User: An exposed tyrosine on a helix marks this site on the Stage 0 sporulation protein A homolog from Tindallia. How does my nanobody meet it?

Target: MKILIAEDHHPSSYVLKKFLEIYGECTLVENGMDAVNSFLQSLKEGEGFDLICLDILMPKMDGLKTLQSIRKIQEKMKNENKKEPRIIMVTALEETDNIYKAFEEGCDAYLVKPYTKEKLEATLKKLDILPKEST

Starting nanobody: QVQLQESGGGLVQAGGSLRLSCAASGYTISTSSMGWYRQAPGKEREFVAAIFKRGATYYADSVKGRFTISRDNAKNTVYLQMNSLKPEDTAVYYCAARPSYDSGYSYWGQGTQVTVSS

Structure prediction before any mutation:
Amino acid sequence: MKILIAEDHHPSSYVLKKFLEIYGECTLVENGMDAVNSFLQSLKEGEGFDLICLDILMPKMDGLKTLQSIRKIQEKMKNENKKEPRIIMVTALEETDNIYKAFEEGCDAYLVKPYTKEKLEATLKKLDILPKEST
Amino acid sequence: QVQLQESGGGLVQAGGSLRLSCAASGYTISTSSMGWYRQAPGKEREFVAAIFKRGATYYADSVKGRFTISRDNAKNTVYLQMNSLKPEDTAVYYCAARPSYDSGYSYWGQGTQVTVSS
């Protein structure tokens, strides 16, 4: 499966990529604008991403605006045989208002940094996302 | 015109259960977040539960494990199943609809009274 990771903090993005590699092919970007552009490009070249992981605090375009943009693009392409990505917010922001806003804008899960490997696995399993080597 | 009509309130003994319903007309609940709020006498209105358009749910800490929000898109109705009720749950319960992130809850019902006796 195809995975997009949008995170400007390199140690955080590296850790997440290392864990997600057993689930699929990871594309890394460092801001919200590049995340939206990568998503658009993936729709032009194929069916899009299966999983998108977004931090909220990013330069150029924050993760909440990024989430909103991706969902608007997805709604416009709903009838064009494109994937509907699962979107996980992976962020240090833990205030109830930020969590509520993320779900309002259409994320499927919210994972507060720092997270355990077990919590990430549980989140992915809840979304029916399994490692490609689990067979 | 958008209308949200709550029903299912009433008097119940502590430890009992109630199921609230919120029927919407002039408004499609599957395209927005739906929520339940409550207001006890002399207190500010407080958040109880929400169900988002993609199906995720969120609860206030005071009701987690006791209350369940759900919806039936075919009936255009949102529910609040309230179990293990306590006297502190006594309030007027309001259904609300939030069409967008920036607008807040734009549509509100008139409320239904829930009274939990000890």

Advisor: All structures and outcomes here are computed predictions, untested by experiment. Numbering runs sequentially along each chain, not by an antibody scheme.

That tyrosine is the target's Tyr100, on a helix with Thr96, Ile99, Phe103 and Glu104. The nanobody's CDR2 lies against this helix and reaches the loop holding target Gly106 and Asp108, while CDR1 and CDR3 add contacts around Tyr100 and Glu104.

User: What about F52R+R98M? Binder Phe52 in CDR2 rests against target Tyr100, Phe103 and Glu104, and Arg98 in CDR3 against Tyr100 and Glu104.

Advisor: This mutant ranks far lower and has no reliable placement. A charged arginine probably substitutes poorly for a ring among aromatic neighbours, though losing Arg98 may also matter.

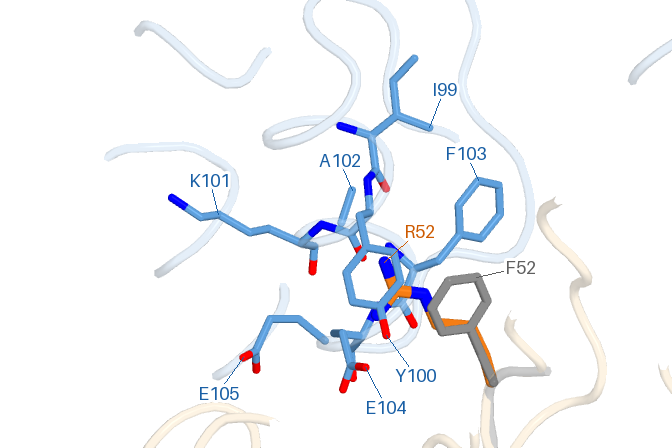
F52R near target Tyr100, Phe103 and Glu104, with the old side chain gray, the new one orange and target residues blue. The close-ups each come from a single predicted structure, whose polar contacts are dashed; the text follows the consensus of the predictions, so the two can differ.

User: And R54I+A56G+Y101F? Binder Arg54 forms a salt bridge with target Asp108, hydrogen bonds to the Gly106 backbone and lies against the like-charged Arg71. Binder Ala56 touches target Phe103, and binder Tyr101 touches Glu105.

Advisor: It is predicted to weaken binding greatly, leaving no trustworthy contacts. Isoleucine cannot make arginine's polar bonds, and glycine may loosen CDR2, but the effects can't be separated.

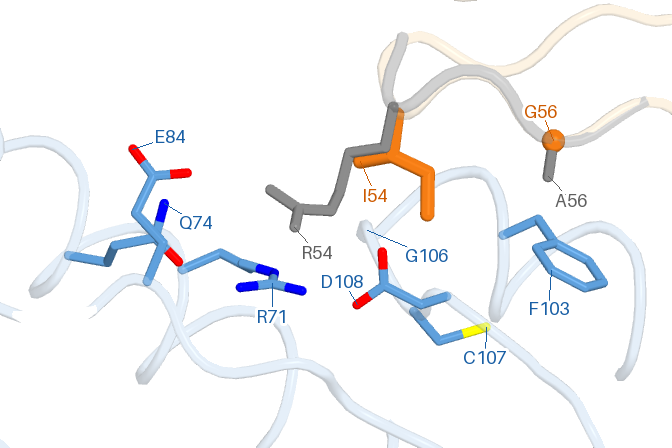
R54I+A56G beside target Arg71, Phe103, Gly106 and Asp108.

User: What if that arginine changes through R54Y+S106Q? Binder Ser106 has no lasting target contact.

Advisor: The ranking is about level, so the start remains the working design. The nanobody shifts, setting Tyr54 against target Arg86, Asp108 and Leu127, while Gln106 stays free. Phe52 loses Tyr100, but new contacts, including a salt bridge from binder Lys53 to target Glu84, may compensate.

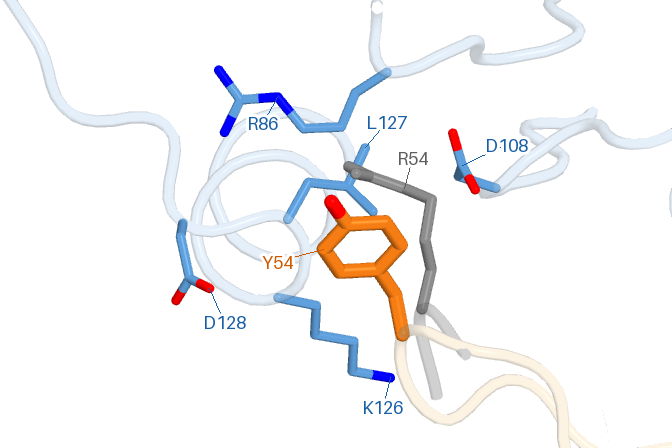
R54Y with target Arg86, Asp108 and Leu127.

User: How does S33G+F52Y fare? Ser33 in CDR1 hydrogen bonds to target Glu104, which Phe52 also touches.

Advisor: It ranks much lower, with no dependable pose. Glycine gives up the serine hydroxyl, and tyrosine's added hydroxyl may fit poorly against the helix.

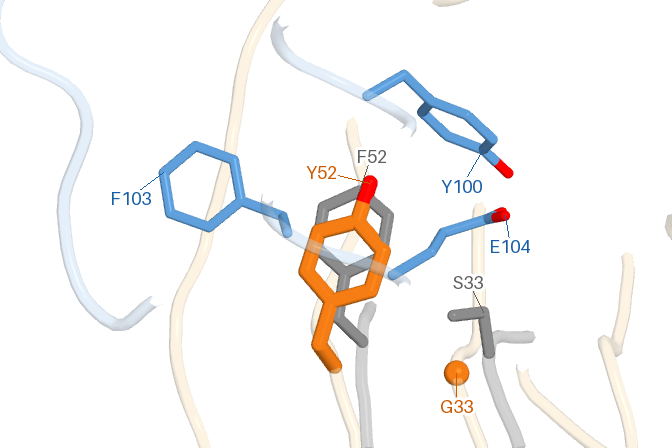
S33G+F52Y by target Tyr100, Phe103 and Glu104.

User: And F52Y+Y58L? Tyr58 in CDR2 lies on target Thr96 and Ile99.

Advisor: This too is predicted to impair binding severely, and its placement is uncertain. Suspicion falls on the shared F52Y, though neither mutant isolates it.

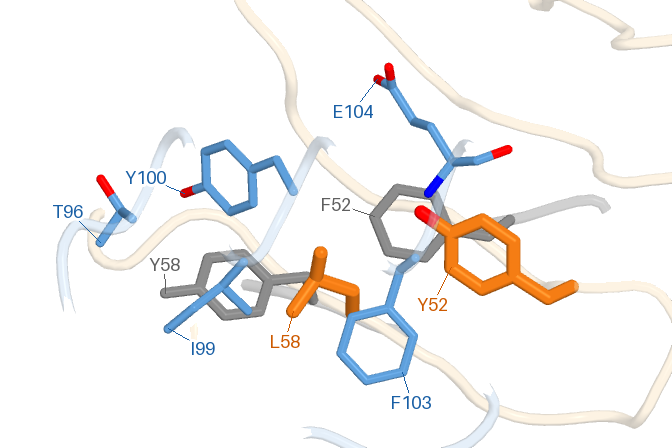
F52Y+Y58L along target Thr96, Ile99, Tyr100 and Phe103.

User: What about K53R+Y58L+P99I? Unlike Tyr58, binder Lys53 and Pro99 make no consistent contact.

Advisor: It ranks higher and becomes the working design. Leu58 sits against target Ile99 and Tyr100, Arg53 hydrogen bonds to the Glu104 backbone, and the binder's new Ile99 only grazes Glu104. Binder Tyr101 also reaches Tyr100. Leucine plausibly suits this hydrophobic patch, though credit belongs to the swaps together.

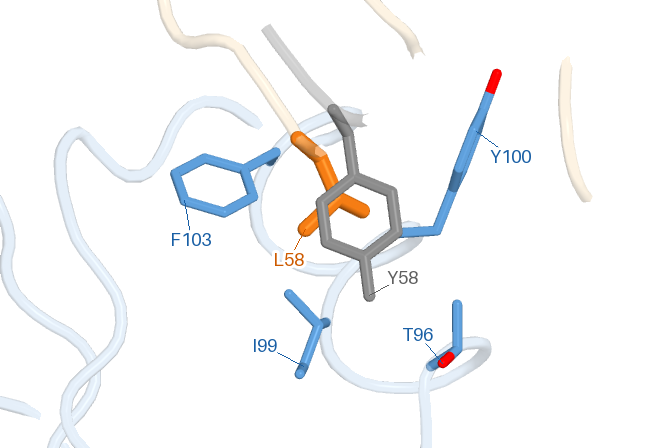
Y58L among target Thr96, Ile99, Tyr100 and Phe103.

User: From there, A50I+R54Q? Binder Ala50 brushes Tyr100, and Arg54 now pairs with target Glu84 as well as Asp108.

Advisor: Predicted binding weakens sharply, and no clear pose emerges. Neutral glutamine cannot keep those salt bridges, and isoleucine may crowd Tyr100.

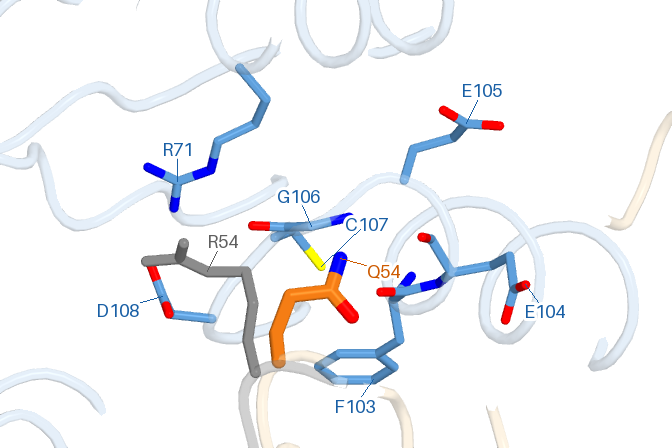
R54Q near target Arg71, Gly106 and Asp108.

User: What does S33K+L58I do? Ser33 now hydrogen bonds to target Tyr100 and Glu104, while Leu58 covers target Ile99 and Tyr100.

Advisor: The mutant ranks far lower and cannot be placed reliably. Lysine may be too long for serine's niche despite the nearby acid, and isoleucine branches closer to the backbone than leucine, which could spoil the fit.

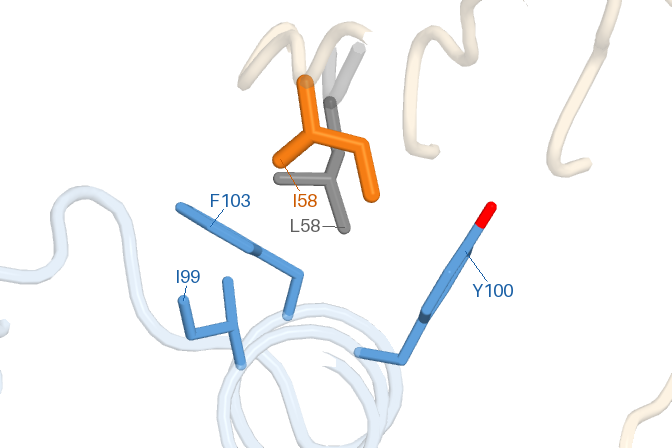
L58I beside target Ile99, Tyr100 and Phe103.

User: And S33T+R53K+L58Y? That alters the same positions, plus Arg53 with its bond to the Glu104 backbone.

Advisor: It ranks lower. Thr33 keeps the bond to Glu104 but not to Tyr100, Lys53 scarcely reaches Glu104, and Tyr58 returns to target Thr96 and Ile99. A looser hold on Tyr100 and Glu104 is a plausible cause.

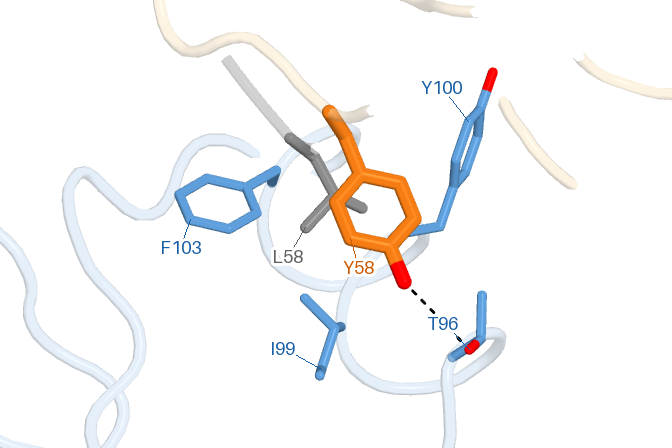
L58Y with target Thr96, Ile99 and Tyr100.

User: How about F52V+L58I+R98W? All the outgoing residues touch target Tyr100.

Advisor: This is predicted to impair binding greatly, with no credible pose. Valine probably cannot fill the space Phe52 leaves, and tryptophan replaces a flexible, charged chain with rigid bulk.

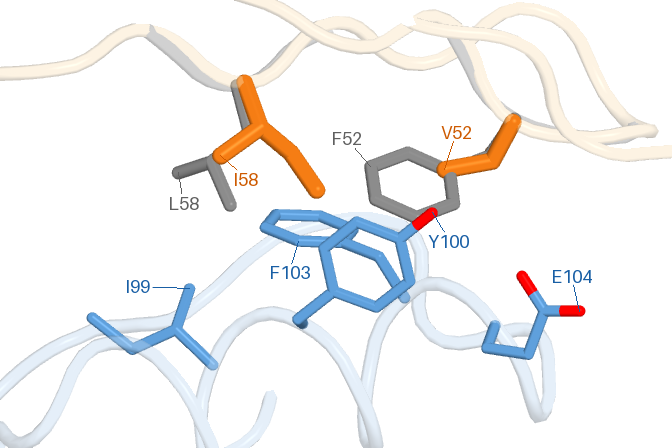
F52V+L58I near target Ile99, Tyr100, Phe103 and Glu104.

User: And F52Y+R54Y+Y101A? Phe52 meets the helix and Arg54 the acidic loop residues. Binder Tyr101 hydrogen bonds to target Asp97 and touches target Tyr100 and Lys101.

Advisor: It ranks much lower, and its contacts are unresolved. Since R54Y is tolerated in an earlier mutant, F52Y is again a suspect, though the background differs.

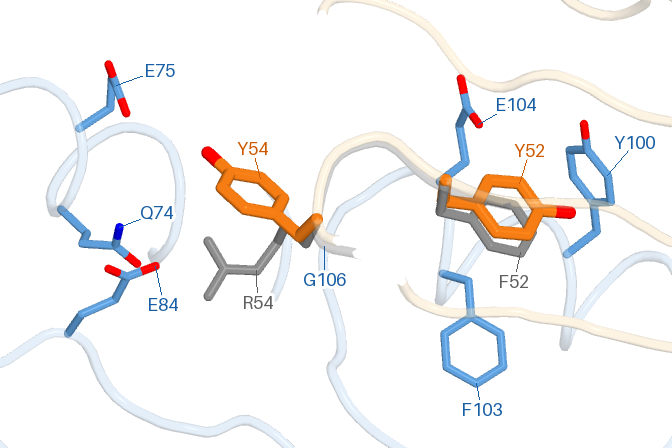
F52Y+R54Y around target Glu84, Tyr100, Phe103 and Gly106.

User: What about Y101K+S106L? It replaces that same Tyr101, along with Ser106, which is still off the target.

Advisor: The pair is predicted to strengthen binding and is carried forward. Neither new side chain holds a target contact. Arg98 moves from Tyr100 to Glu104, Arg53 loses its backbone bond, and binder Asp102 no longer sits near target Glu105. Less repulsion between those acids may help, but the contacts don't clearly explain the gain.

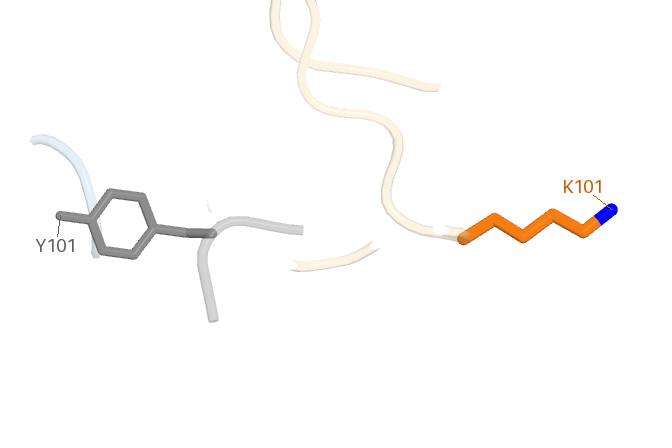
Y101K, with no target residue near enough to draw.

User: And A50N+A56P? In CDR2, Ala50 skims target Tyr100 and Ala56 rests on Phe103.

Advisor: This mutant ranks higher and becomes the working design. Asn50 makes fuller contact with Tyr100, Pro56 touches both Phe103 and Asp108, and Arg98 gains a salt bridge to Glu104. The slightly larger side chains probably fill gaps, and proline may stiffen the loop.

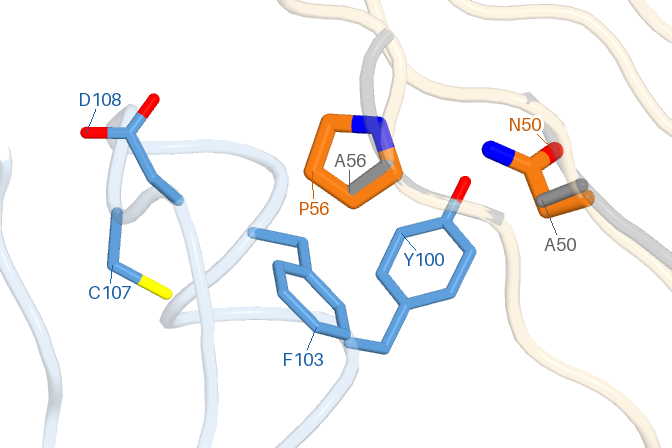
A50N+A56P beside target Tyr100, Phe103 and Asp108.

User: What happens with N50A+R53K+L58Y? Asn50 and Leu58 both contact Tyr100, while Arg53 now only grazes Glu104.

Advisor: It ranks far lower. Ala50 hardly reaches Tyr100, Lys53 is free, and Tyr58 lies on target Thr96 and Ile99, hydrogen bonding to Thr96. The nanobody's framework Phe47 loses Thr96. The new bond apparently cannot repay the lost packing.

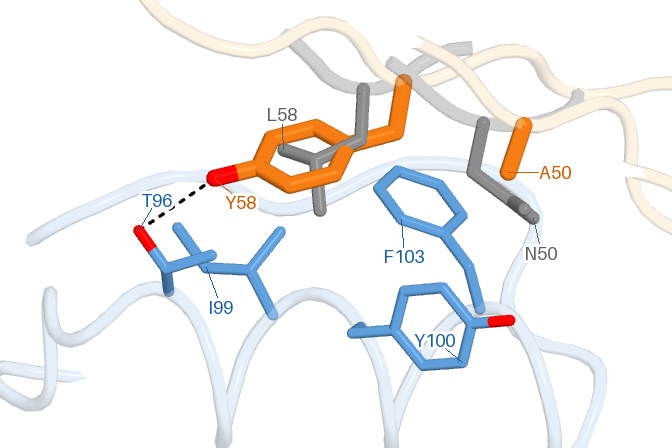
N50A+L58Y with target Thr96, Ile99 and Tyr100.

User: And N50F+R54N? Asn50 meets Tyr100, and Arg54 bridges to Glu84 and Asp108.

Advisor: These swaps are predicted to weaken binding greatly, leaving the pose undetermined. Phenylalanine may be too large here, while asparagine lacks arginine's reach and charge.

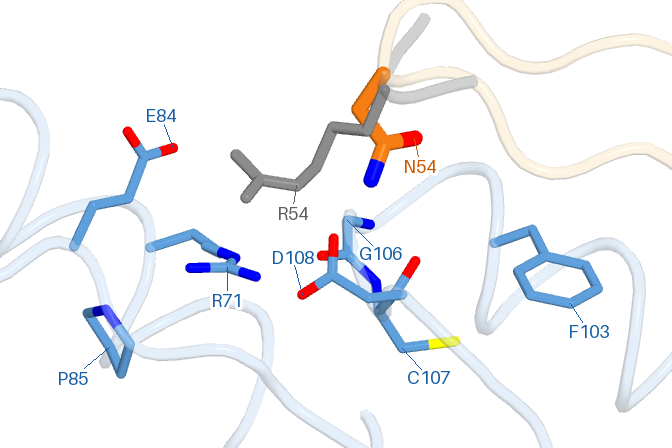
R54N near target Arg71, Glu84, Gly106 and Asp108.

User: What about N50A+L58Y+D102Y? Asn50 and Leu58 lie against Tyr100, and binder Asp102 has no stable contact.

Advisor: It ranks much lower, and the nanobody docks differently. Ala50 meets target Phe103, and Tyr58 meets target Ile99, Ala109 and Tyr110, bonding to the Tyr110 backbone. Tyr102 lies on target Gln74, Glu75 and Lys78. These contacts seem a poor trade for the fit around Tyr100.

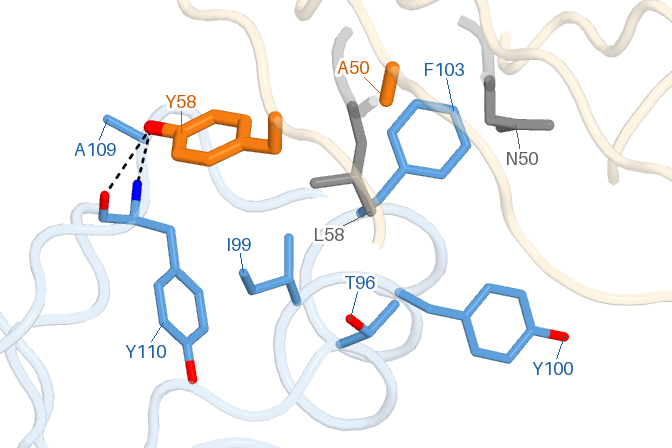
N50A+L58Y among target Ile99, Phe103, Ala109 and Tyr110.

User: And L58Y+I99P? Leu58 touches target Ile99 and Tyr100, while the binder's own Ile99 has no regular partner.

Advisor: Predicted binding is heavily impaired. Tyr58 sits on target Thr96 and Ile99, and Pro99 stays off the target. Phe47 loses Thr96 and Tyr100, and Arg98 loses its packing against Glu104. Tyrosine may displace Phe47, and proline may reshape CDR3.

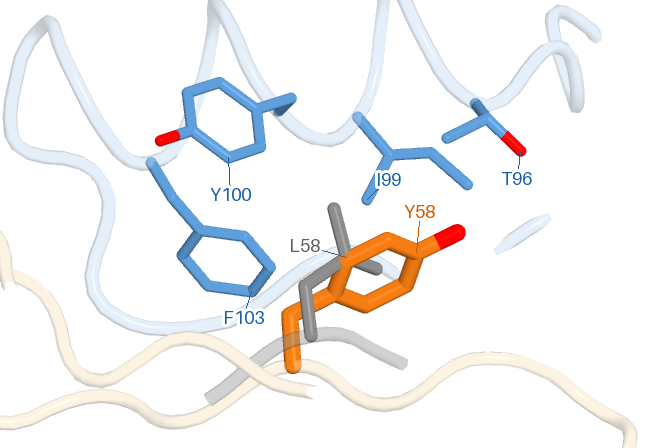
L58Y beside target Thr96, Ile99, Tyr100 and Phe103.

User: Which design comes out best, and what does this target want?

Advisor: The best carries A50N+K53R+A56P+Y58L+P99I+Y101K+S106L. It ranks far higher than the start, with a confidently predicted interface.

Final nanobody: QVQLQESGGGLVQAGGSLRLSCAASGYTISTSSMGWYRQAPGKEREFVANIFRRGPTLYADSVKGRFTISRDNAKNTVYLQMNSLKPEDTAVYYCAARISKDSGYLYWGQGTQVTVSS

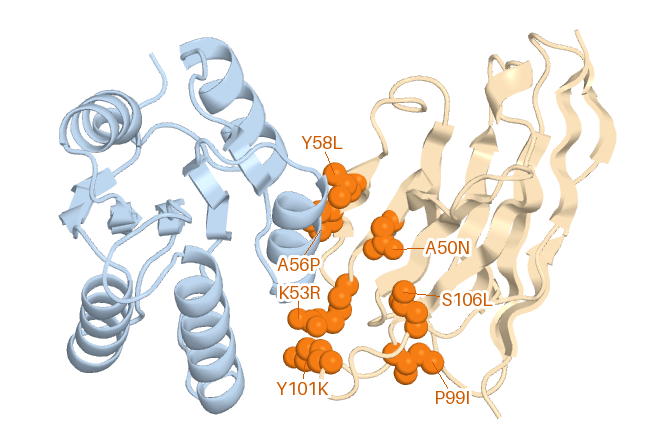
The whole final complex, with the target pale blue, the binder pale orange and side chains that differ from the start as orange spheres.

The predictions favor close packing around target Tyr100 and Phe103, supplied by binder Phe47, a modestly sized Asn50, an unsubstituted ring at Phe52, a compact Pro56 and an aliphatic Leu58. They also favor polar partners for the target's acids: a small Ser33 and a positive Arg98 at Glu104, and a long, positive Arg54 reaching Glu84 and Asp108.

Every mutant combines swaps, so lessons about single positions are inferences. With that caveat, the predictions argue against replacing Phe52 or Ser33, putting bulky hydrophobic residues at binder position 50, shortening Arg54 to isoleucine, glutamine or asparagine, or exchanging Leu58 for tyrosine or isoleucine.